# Mutating a minibinder against a clostridial putative pre-16S rRNA nuclease

The target, a putative pre-16S rRNA nuclease from Clostridia: MKRFLGIDYGDARTGIAITDALGITAQGLETINNKGSDKIILKRLDELFSQYDVDTIVIGRPINMNGTESERTETTDKFIHKLKCKYNNMKIEIIDERLTTVAAHKTMNFLDVNKYKKKNIVDTISAVYILETYLNKMKNS

The starting binder, with 90 residues in four helices: DEEDEEELKKFGSILAFLVFIAENNSEDLMKRVVEKIKIEGVESFLDEFEEMFEEVLEELKDEDDEESKEAKKLFKKMLKIVKEMKKALQ

Folding the sequences together gives this model.
């Protein structure tokens, strides 16, 4: 079964999620500590694509709530272009992040302060949310 | 620790689903997550989420600012969803 891979792109850390083998739900896979280097992300994606049969990349696109683009939007768009060039055999789907972040941020903040502040939990939530947004959209289309 | 990391990823993924279900009132995702919990054998995570959400709500019970009010609303809704999932798994 072909898998979908979700990406929450970031300058310092990038969250990765993948659909489970049964295609039922998304799940967190890892956080890439890319430290400002898109090359680190692409190298890790090569390894993941050798391990998982992925045919679709789902990536979040940050836009200001008023619909204008930001510096984060520009850097994300440049990364998306690199994805399209390198993985031209894959479908790349873009999810608008304007509607997804407030409750997830509140949840992560309250949990991060308490006993569940481990990095892997916090970093994977956004990527899972992005991928689940796409899966829900497909079921309704 | 490696085994713990994999289990934490599953825990975090289900937490993300609870947020999504609460925000979107997604009955479809709720059913899919119940199935996933059963297949993966992680029913005990629901007990952990219930305890965690109750602790957050107790910490917030006397907070009256807008951020705290919205957090209470979200965590109450997620707590209700966890209880519904536990019932569905019985």
């Amino acid at each position: 079964m072909k898998r979908f891979l979700g990406i929450d792109y970031g300058d310092a850390r990038t969250g990765i999620a993948i659909t489970d083998a049964l295609g039922i739900t998304a799940q967190g896979l890892e956080t890439i500590n890319n430290k400002g280097s898109d090359k680190i992300i692409l190298k890790r994606l090569d390894e993941l694509f050798s391990q998982y049969d992925v045919d679709t990349i789902v990536i979040g696109r940050p836009i200001n709530m008023n619909g204008t683009e930001s510096e984060r939007t520009e850097t994300t768009d440049k990364f998306i272009h690199k994805l399209k060039c390198k993985y031209n055999n894959m479908k790349i789907e873009i999810i608008d992040e304007r509607l997804t972040t407030v409750a997830a941020h509140k949840t992560m903040n309250f949990l991060d302060v308490n006993k569940y502040k481990k990095k892997n939990i916090v970093d994977t939530i956004s990527a899972v949310y992005i991928l689940e947004t796409y899966l829900n959209k497909m079921k309704n289309s | 620790d490696e085994e713990d990391e994999e289990e934490l990823k599953k825990f975090g993924s289900i937490l993300a689903f609870l947020v999504f279900i609460a925000e979107n009132n997604s009955e479809d995702l709720m059913k899919r997550v119940v199935e996933k919990i059963k297949i993966e054998g992680v029913e005990s995570f629901l007990d952990e989420f219930e305890e965690m959400f109750e602790e957050v709500l107790e910490e917030l019970k006397d907070e009256d600012d807008e951020e705290s009010k919205e957090a209470k609303k979200l965590f109450k809704k997620m707590l209700k969803i966890v209880k519904e999932m536990k019932k569905a798994l019985q």

The site is largely helical. Binder helix 1 lies along target Ile121, Ile125, Val128 and Tyr129, beside a strand running from Ala26 to Leu29. Helix 2 reaches target Ile24 and Lys139, while helices 3 and 4 gather around target Phe110. All structures and binding effects here are computed, and only experiments could confirm them.

Each design mutates the baseline, meaning the best binder so far.

## 1. F11V+V56M

What is the verdict on F11V+V56M? Neutral in the prediction, so the baseline stays. Binder Val11 still touches target Tyr116, and the longer Met56 reaches target Leu111 as well as Phe110. Binder Val19, however, loses target Ala103 and Thr107, which may cancel any gain.

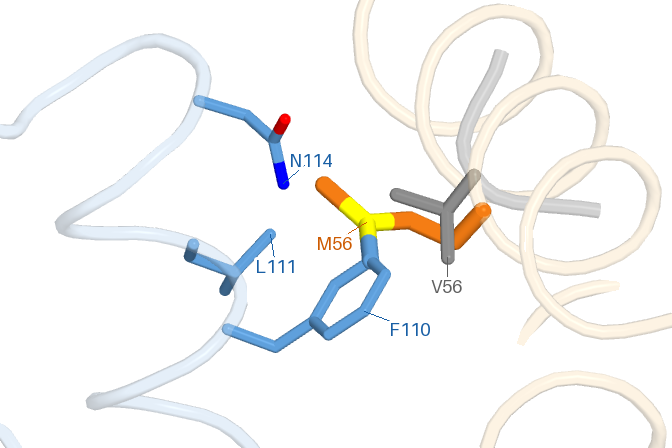
V56M near target Phe110 and Leu111, with the old side chain gray, the new one orange and target residues blue. Each close-up shows one of several predicted models, with close polar atoms joined by dashes; the text follows the consensus of the predictions, so the two can differ.

## 2. K9L+E23A

Rank K9L+E23A against the baseline: which binds more strongly? The baseline is predicted to, by far. Its Lys9 hydrogen-bonds to the backbone of target Leu29, and its Glu23 rests against target Ala103. Losing these contacts may matter, but the variant cannot be placed reliably on the target, so the cause is uncertain.

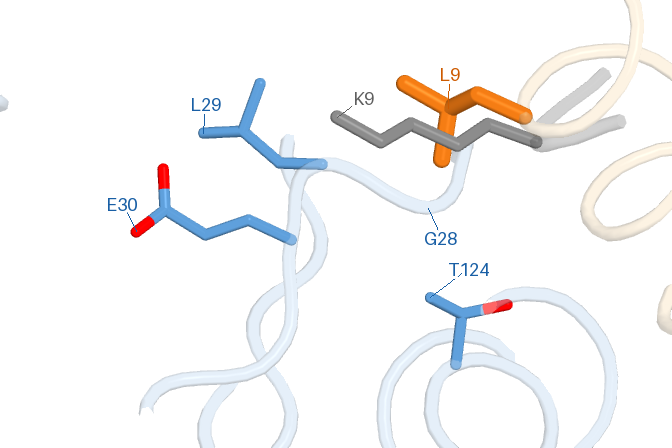
K9L, overlaid on the baseline's pose, near target Gly28, Leu29 and Glu30.

## 3. S13T+F17Q

What would you expect from S13T+F17Q? Expect much stronger predicted binding; both mutations enter the baseline. Binder Thr13 keeps serine's hydrogen bond to the target Gly28 backbone, adds one to Gln27, and packs against Gln27 and Val128.

Binder Gln17 trades phenylalanine's packing against target Thr25, Ala26 and Val128 for hydrogen bonds to the Ala26 backbone and Glu132. A neutral amide, able to donate and accept, plausibly suits this polar patch better, though neither mutation is tested alone.

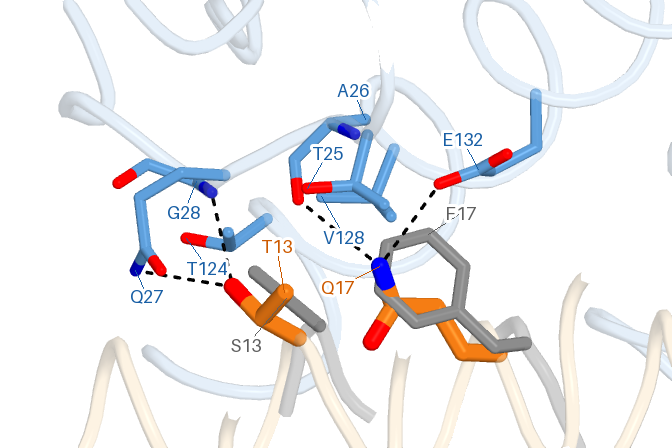
S13T and F17Q with target Ala26, Gln27, Gly28, Val128 and Glu132.

## 4. F20L+F53L+F75Y

Does F20L+F53L+F75Y weaken the interaction? Yes, the modelled interaction is far weaker. Binder Leu20 keeps target Tyr129 and Glu132 but misses Thr133 and Asn136, which the ring covers. Binder Phe75 sits against target Thr107, Phe110 and Leu111, whereas the more polar Tyr75 only grazes that helix. A new contact from binder Leu53 to target Phe110 apparently cannot compensate.

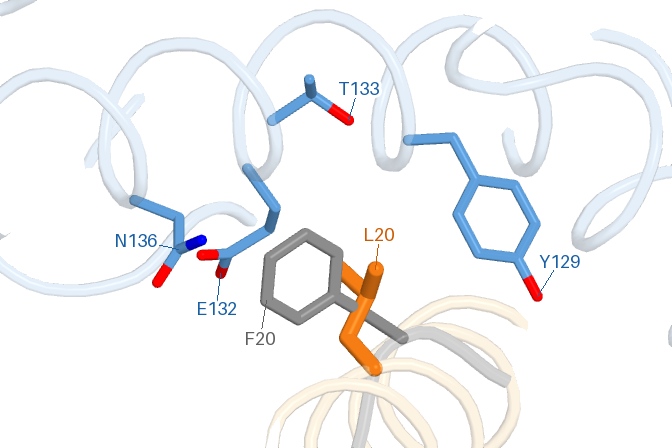
F20L with target Tyr129, Glu132, Thr133 and Asn136.

## 5. T13S+Q17D

What is the verdict on T13S+Q17D? Strongly detrimental to predicted binding. Binder Ser13 loses the hydrogen bond to target Gln27 and the packing against Val128. Binder Asp17 gives up glutamine's hydrogen bonds and sets a negative charge beside target Glu132, so repulsion probably adds to the loss.

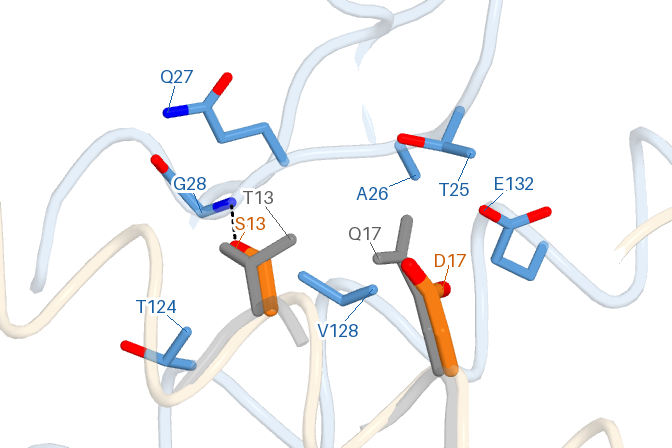
T13S and Q17D with target Gln27, Val128 and Glu132.

## 6. E67R+L74Y+F75Y

Which binds more strongly, E67R+L74Y+F75Y or the baseline? The baseline, in the prediction. Binder Tyr74 gains packing against target Lys106, while Arg67 loses glutamate's glancing contact with target Phe110. Binder Tyr75 keeps Phe110 and hydrogen-bonds to the Lys106 backbone, but leaves target Thr107 and Leu111. That may be a poor exchange for nonpolar packing.

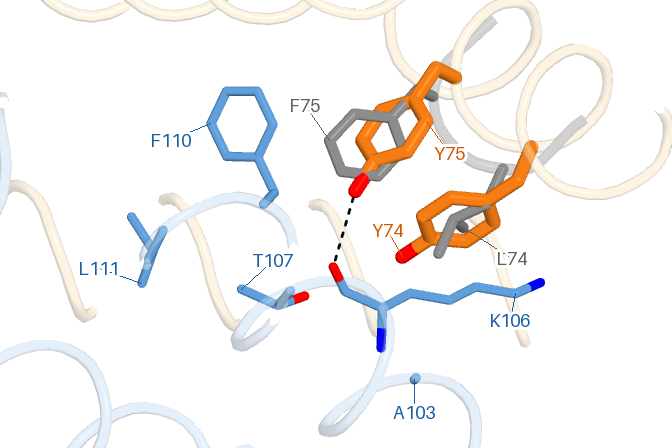
L74Y and F75Y with target Lys106, Thr107, Phe110 and Leu111.

## 7. Q17W+L29H+K36L

What should happen with Q17W+L29H+K36L? Expect weaker binding. Binder Trp17 preserves the hydrogen bonds to target Ala26 and Glu132, but binder His29 largely loses leucine's packing against Glu132, and Leu36 cannot make lysine's bond to the target Ala26 backbone. Binder Thr13 and Phe20 also lose some packing, perhaps to accommodate the bulky indole.

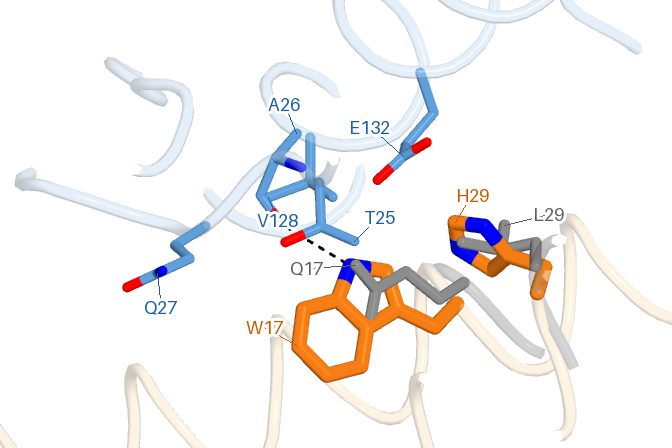
Q17W and L29H with target Thr25, Ala26 and Glu132.

## 8. E23Y+V56I+E67F

Does E23Y+V56I+E67F weaken the interaction? Yes, predicted binding falls sharply. Binder Tyr23 extends from target Ala103 to Thr101 and Ala104, hydrogen-bonding to the latter's backbone. Binder Ile56 stays on target Phe110, and Phe67 settles against target Lys106 and Phe110. These added contacts do not explain the loss.

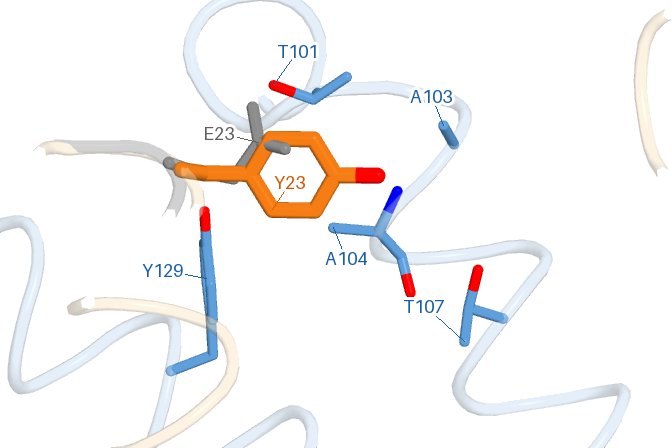
E23Y with target Thr101, Ala103 and Ala104.

## 9. R32K+V56A

What is the verdict on R32K+V56A? Beneficial in the prediction, and both carry forward. Binder Lys32 packs against target Ile24 and Thr25 as arginine does, but its positive charge is no longer close to target Lys139, which may ease repulsion. Binder Ala56, though smaller than valine, still meets target Phe110.

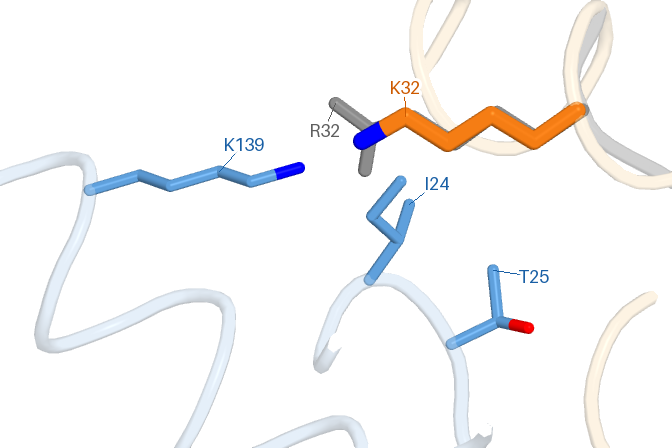
R32K with target Ile24, Thr25 and Lys139.

## 10. L8I+G12R+M78L

How does L8I+G12R+M78L rank against the baseline? The baseline is predicted to bind more strongly. Binder Ile8, branched nearer its backbone, loses leucine's packing against the target loop at Lys118, Lys119 and Ile121. Binder Arg12 reaches Ile121 but may be too large for the space glycine leaves. Binder Leu78, like methionine, only brushes target Thr107.

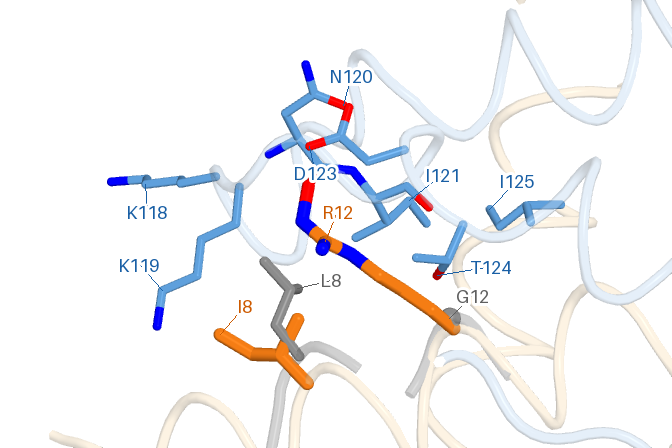
L8I and G12R with target Lys118, Lys119, Ile121 and Thr124.

## 11. K10N+G12A+V19I

What would you expect from K10N+G12A+V19I? Expect stronger binding; this becomes the baseline. Binder Ala12 sets a methyl against target Ile121 and Thr124, which glycine hardly reaches. Binder Ile19 adds target Thr107 to valine's contacts with Ala104 and Tyr129, and Asn10 gains a hydrogen bond to target Gln27. The small nonpolar additions plausibly fill gaps without crowding.

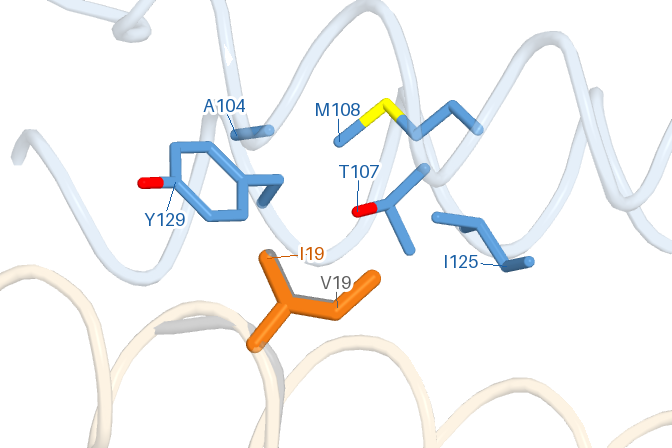
V19I with target Ala104, Thr107 and Tyr129.

## 12. N10L+F20T+E23M

Does N10L+F20T+E23M weaken the interaction? Yes, computed binding drops. Binder Leu10 cannot hydrogen-bond to target Gln27, and the small Thr20 loses target Thr133 and Asn136. Binder Met23 finds target Leu99 and Tyr129 but forfeits glutamate's hydrogen bond to Thr101. Any of these losses could contribute.

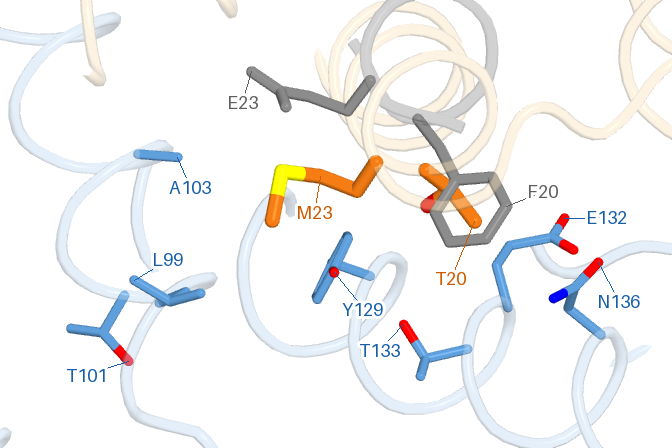
F20T and E23M with target Leu99, Thr101, Tyr129, Thr133 and Asn136.

## 13. F45L+E54K+A71M

What is the verdict on F45L+E54K+A71M? Beneficial to predicted binding, and all three join the baseline. Binder Met71 keeps alanine's contact with target Lys106 and stretches its flexible, nonpolar chain to Phe110. Binder positions 45 and 54 have no lasting target contact before or after, though they could act indirectly. The gain comes despite lost hydrogen bonds to target Gln27 and Leu29.

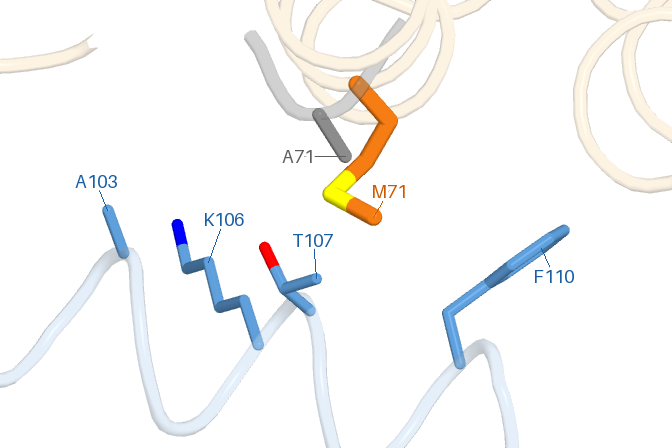
A71M with target Lys106 and Phe110.

## 14. F11W+F20Y+E23F

Which binds more strongly, F11W+F20Y+E23F or the baseline? The prediction favors the baseline. Binder Trp11 adds target Val113, Tyr20 adds a hydrogen bond to target Asn136, and Phe23 stays on target Ala103. Yet binder Ala12 loses target Thr124 and Met71 loses target Lys106, suggesting that the added bulk disturbs the fit elsewhere.

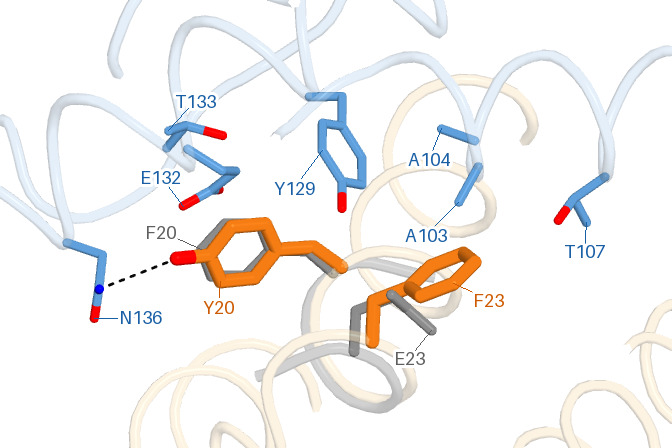
F20Y and E23F with target Ala103, Tyr129 and Asn136.

## 15. L8F+F20I

What should happen with L8F+F20I? Expect much weaker binding. Binder Phe8 exchanges target Lys117 for Tyr116 and Thr124. Binder Ile20 falls short of target Thr133 and Asn136, as leucine and threonine do. This recurring loss suggests that the ring's reach matters, although position 20 never changes alone.

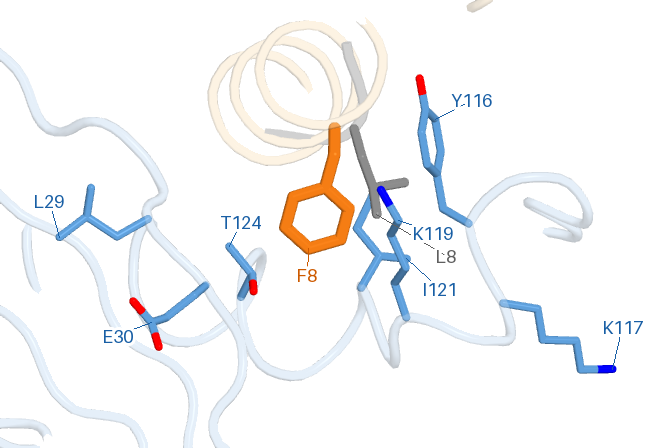
L8F with target Tyr116, Lys119, Ile121 and Thr124.

## 16. F11Y+A12S

Does F11Y+A12S weaken the interaction? Yes, it is predicted to. Binder Tyr11 keeps target Ile121 but loses Tyr116 and Lys117, while Ser12 touches Ile121 and hydrogen-bonds to target Thr124 in place of alanine's packing. Each mutation adds a hydroxyl, which may be costly to take out of water here.

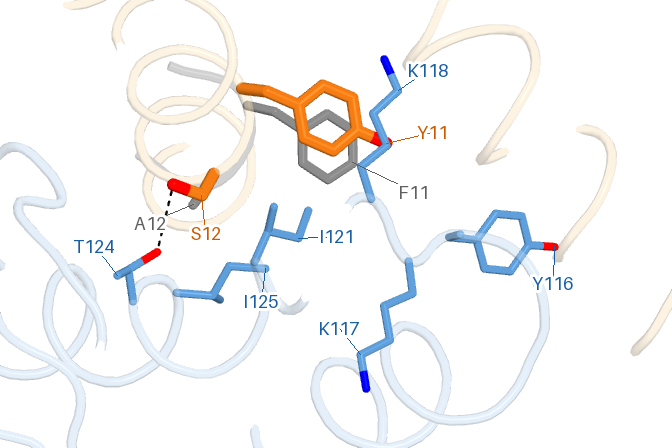
F11Y and A12S with target Tyr116, Lys117, Ile121 and Thr124.

## 17. L29W+K36R+L60A

What is the verdict on L29W+K36R+L60A? Strongly detrimental, as computed. Binder Trp29 spreads from target Glu132 to Thr25, Leu135 and Asn136, and Arg36 firms up a faint contact with target Gln27. Binder Ala60 still meets target Phe110. Elsewhere, binder Leu8 loses target Lys119 and Glu23 loses target Ala103, but the contacts hardly explain so large a drop.

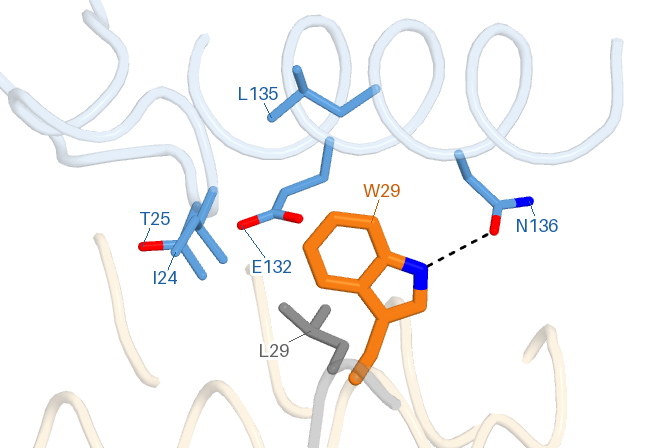
L29W with target Thr25, Glu132, Leu135 and Asn136.

## 18. N10L+D28S+L60A

How does N10L+D28S+L60A rank against the baseline? The baseline has the stronger predicted binding. Binder Ser28 replaces aspartate's salt bridge to target Lys139 with a hydrogen bond, and Ala60 here loses target Phe110. Binder position 10 stays off the target, so lost charge pairing and packing are the likelier causes.

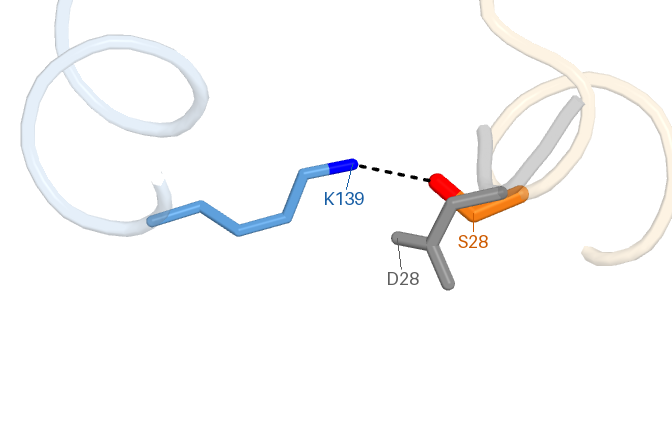
D28S with target Lys139.

## What this target wants from a binder

Design 13 is the best overall, with far stronger predicted binding than the start and a confidently modelled interface. It carries K10N+G12A+S13T+F17Q+V19I+R32K+F45L+E54K+V56A+A71M.

Its sequence: DEEDEEELKNFATILAQLIFIAENNSEDLMKKVVEKIKIEGVESLLDEFEEMFKEALEELKDEDDEESKEMKKLFKKMLKIVKEMKKALQ

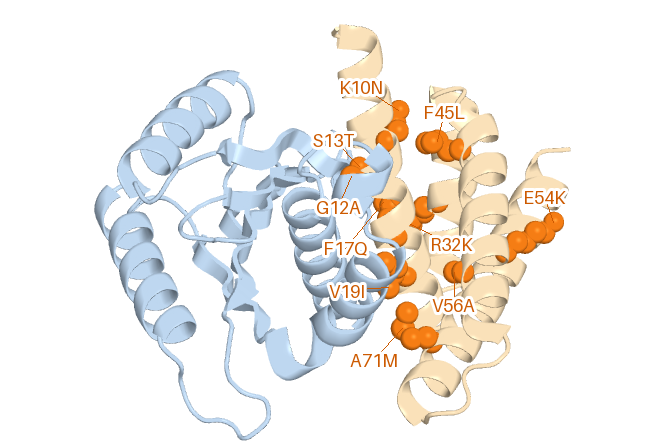
The final complex, with the target pale blue, the binder pale orange and side chains that differ from the start as orange spheres.

Because the mutations come in groups, preferences at single positions are inferences. On binder helix 1, the predictions favor closely fitted nonpolar side chains: Leu8 and Phe11 around target Ile121, a small Ala12 on target Thr124, and Ile19 and Phe20 over target Tyr129. Facing the target strand, they favor neutral hydrogen-bonding residues, binder Thr13 and Gln17.

On helix 2, they favor an acidic Asp28 opposite target Lys139, Leu29 against target Glu132, and Lys32 on target Ile24. Target Phe110 appears best served by a nonpolar cradle of binder Ala56, Leu60, Met71 and Phe75.

The predictions argue against placing an acid at binder position 17, replacing Phe20, adding a hydroxyl to Phe75, shortening Leu60 or giving up Glu23. They also counsel caution with new aromatic side chains, which often add contacts in designs whose predicted binding is weaker.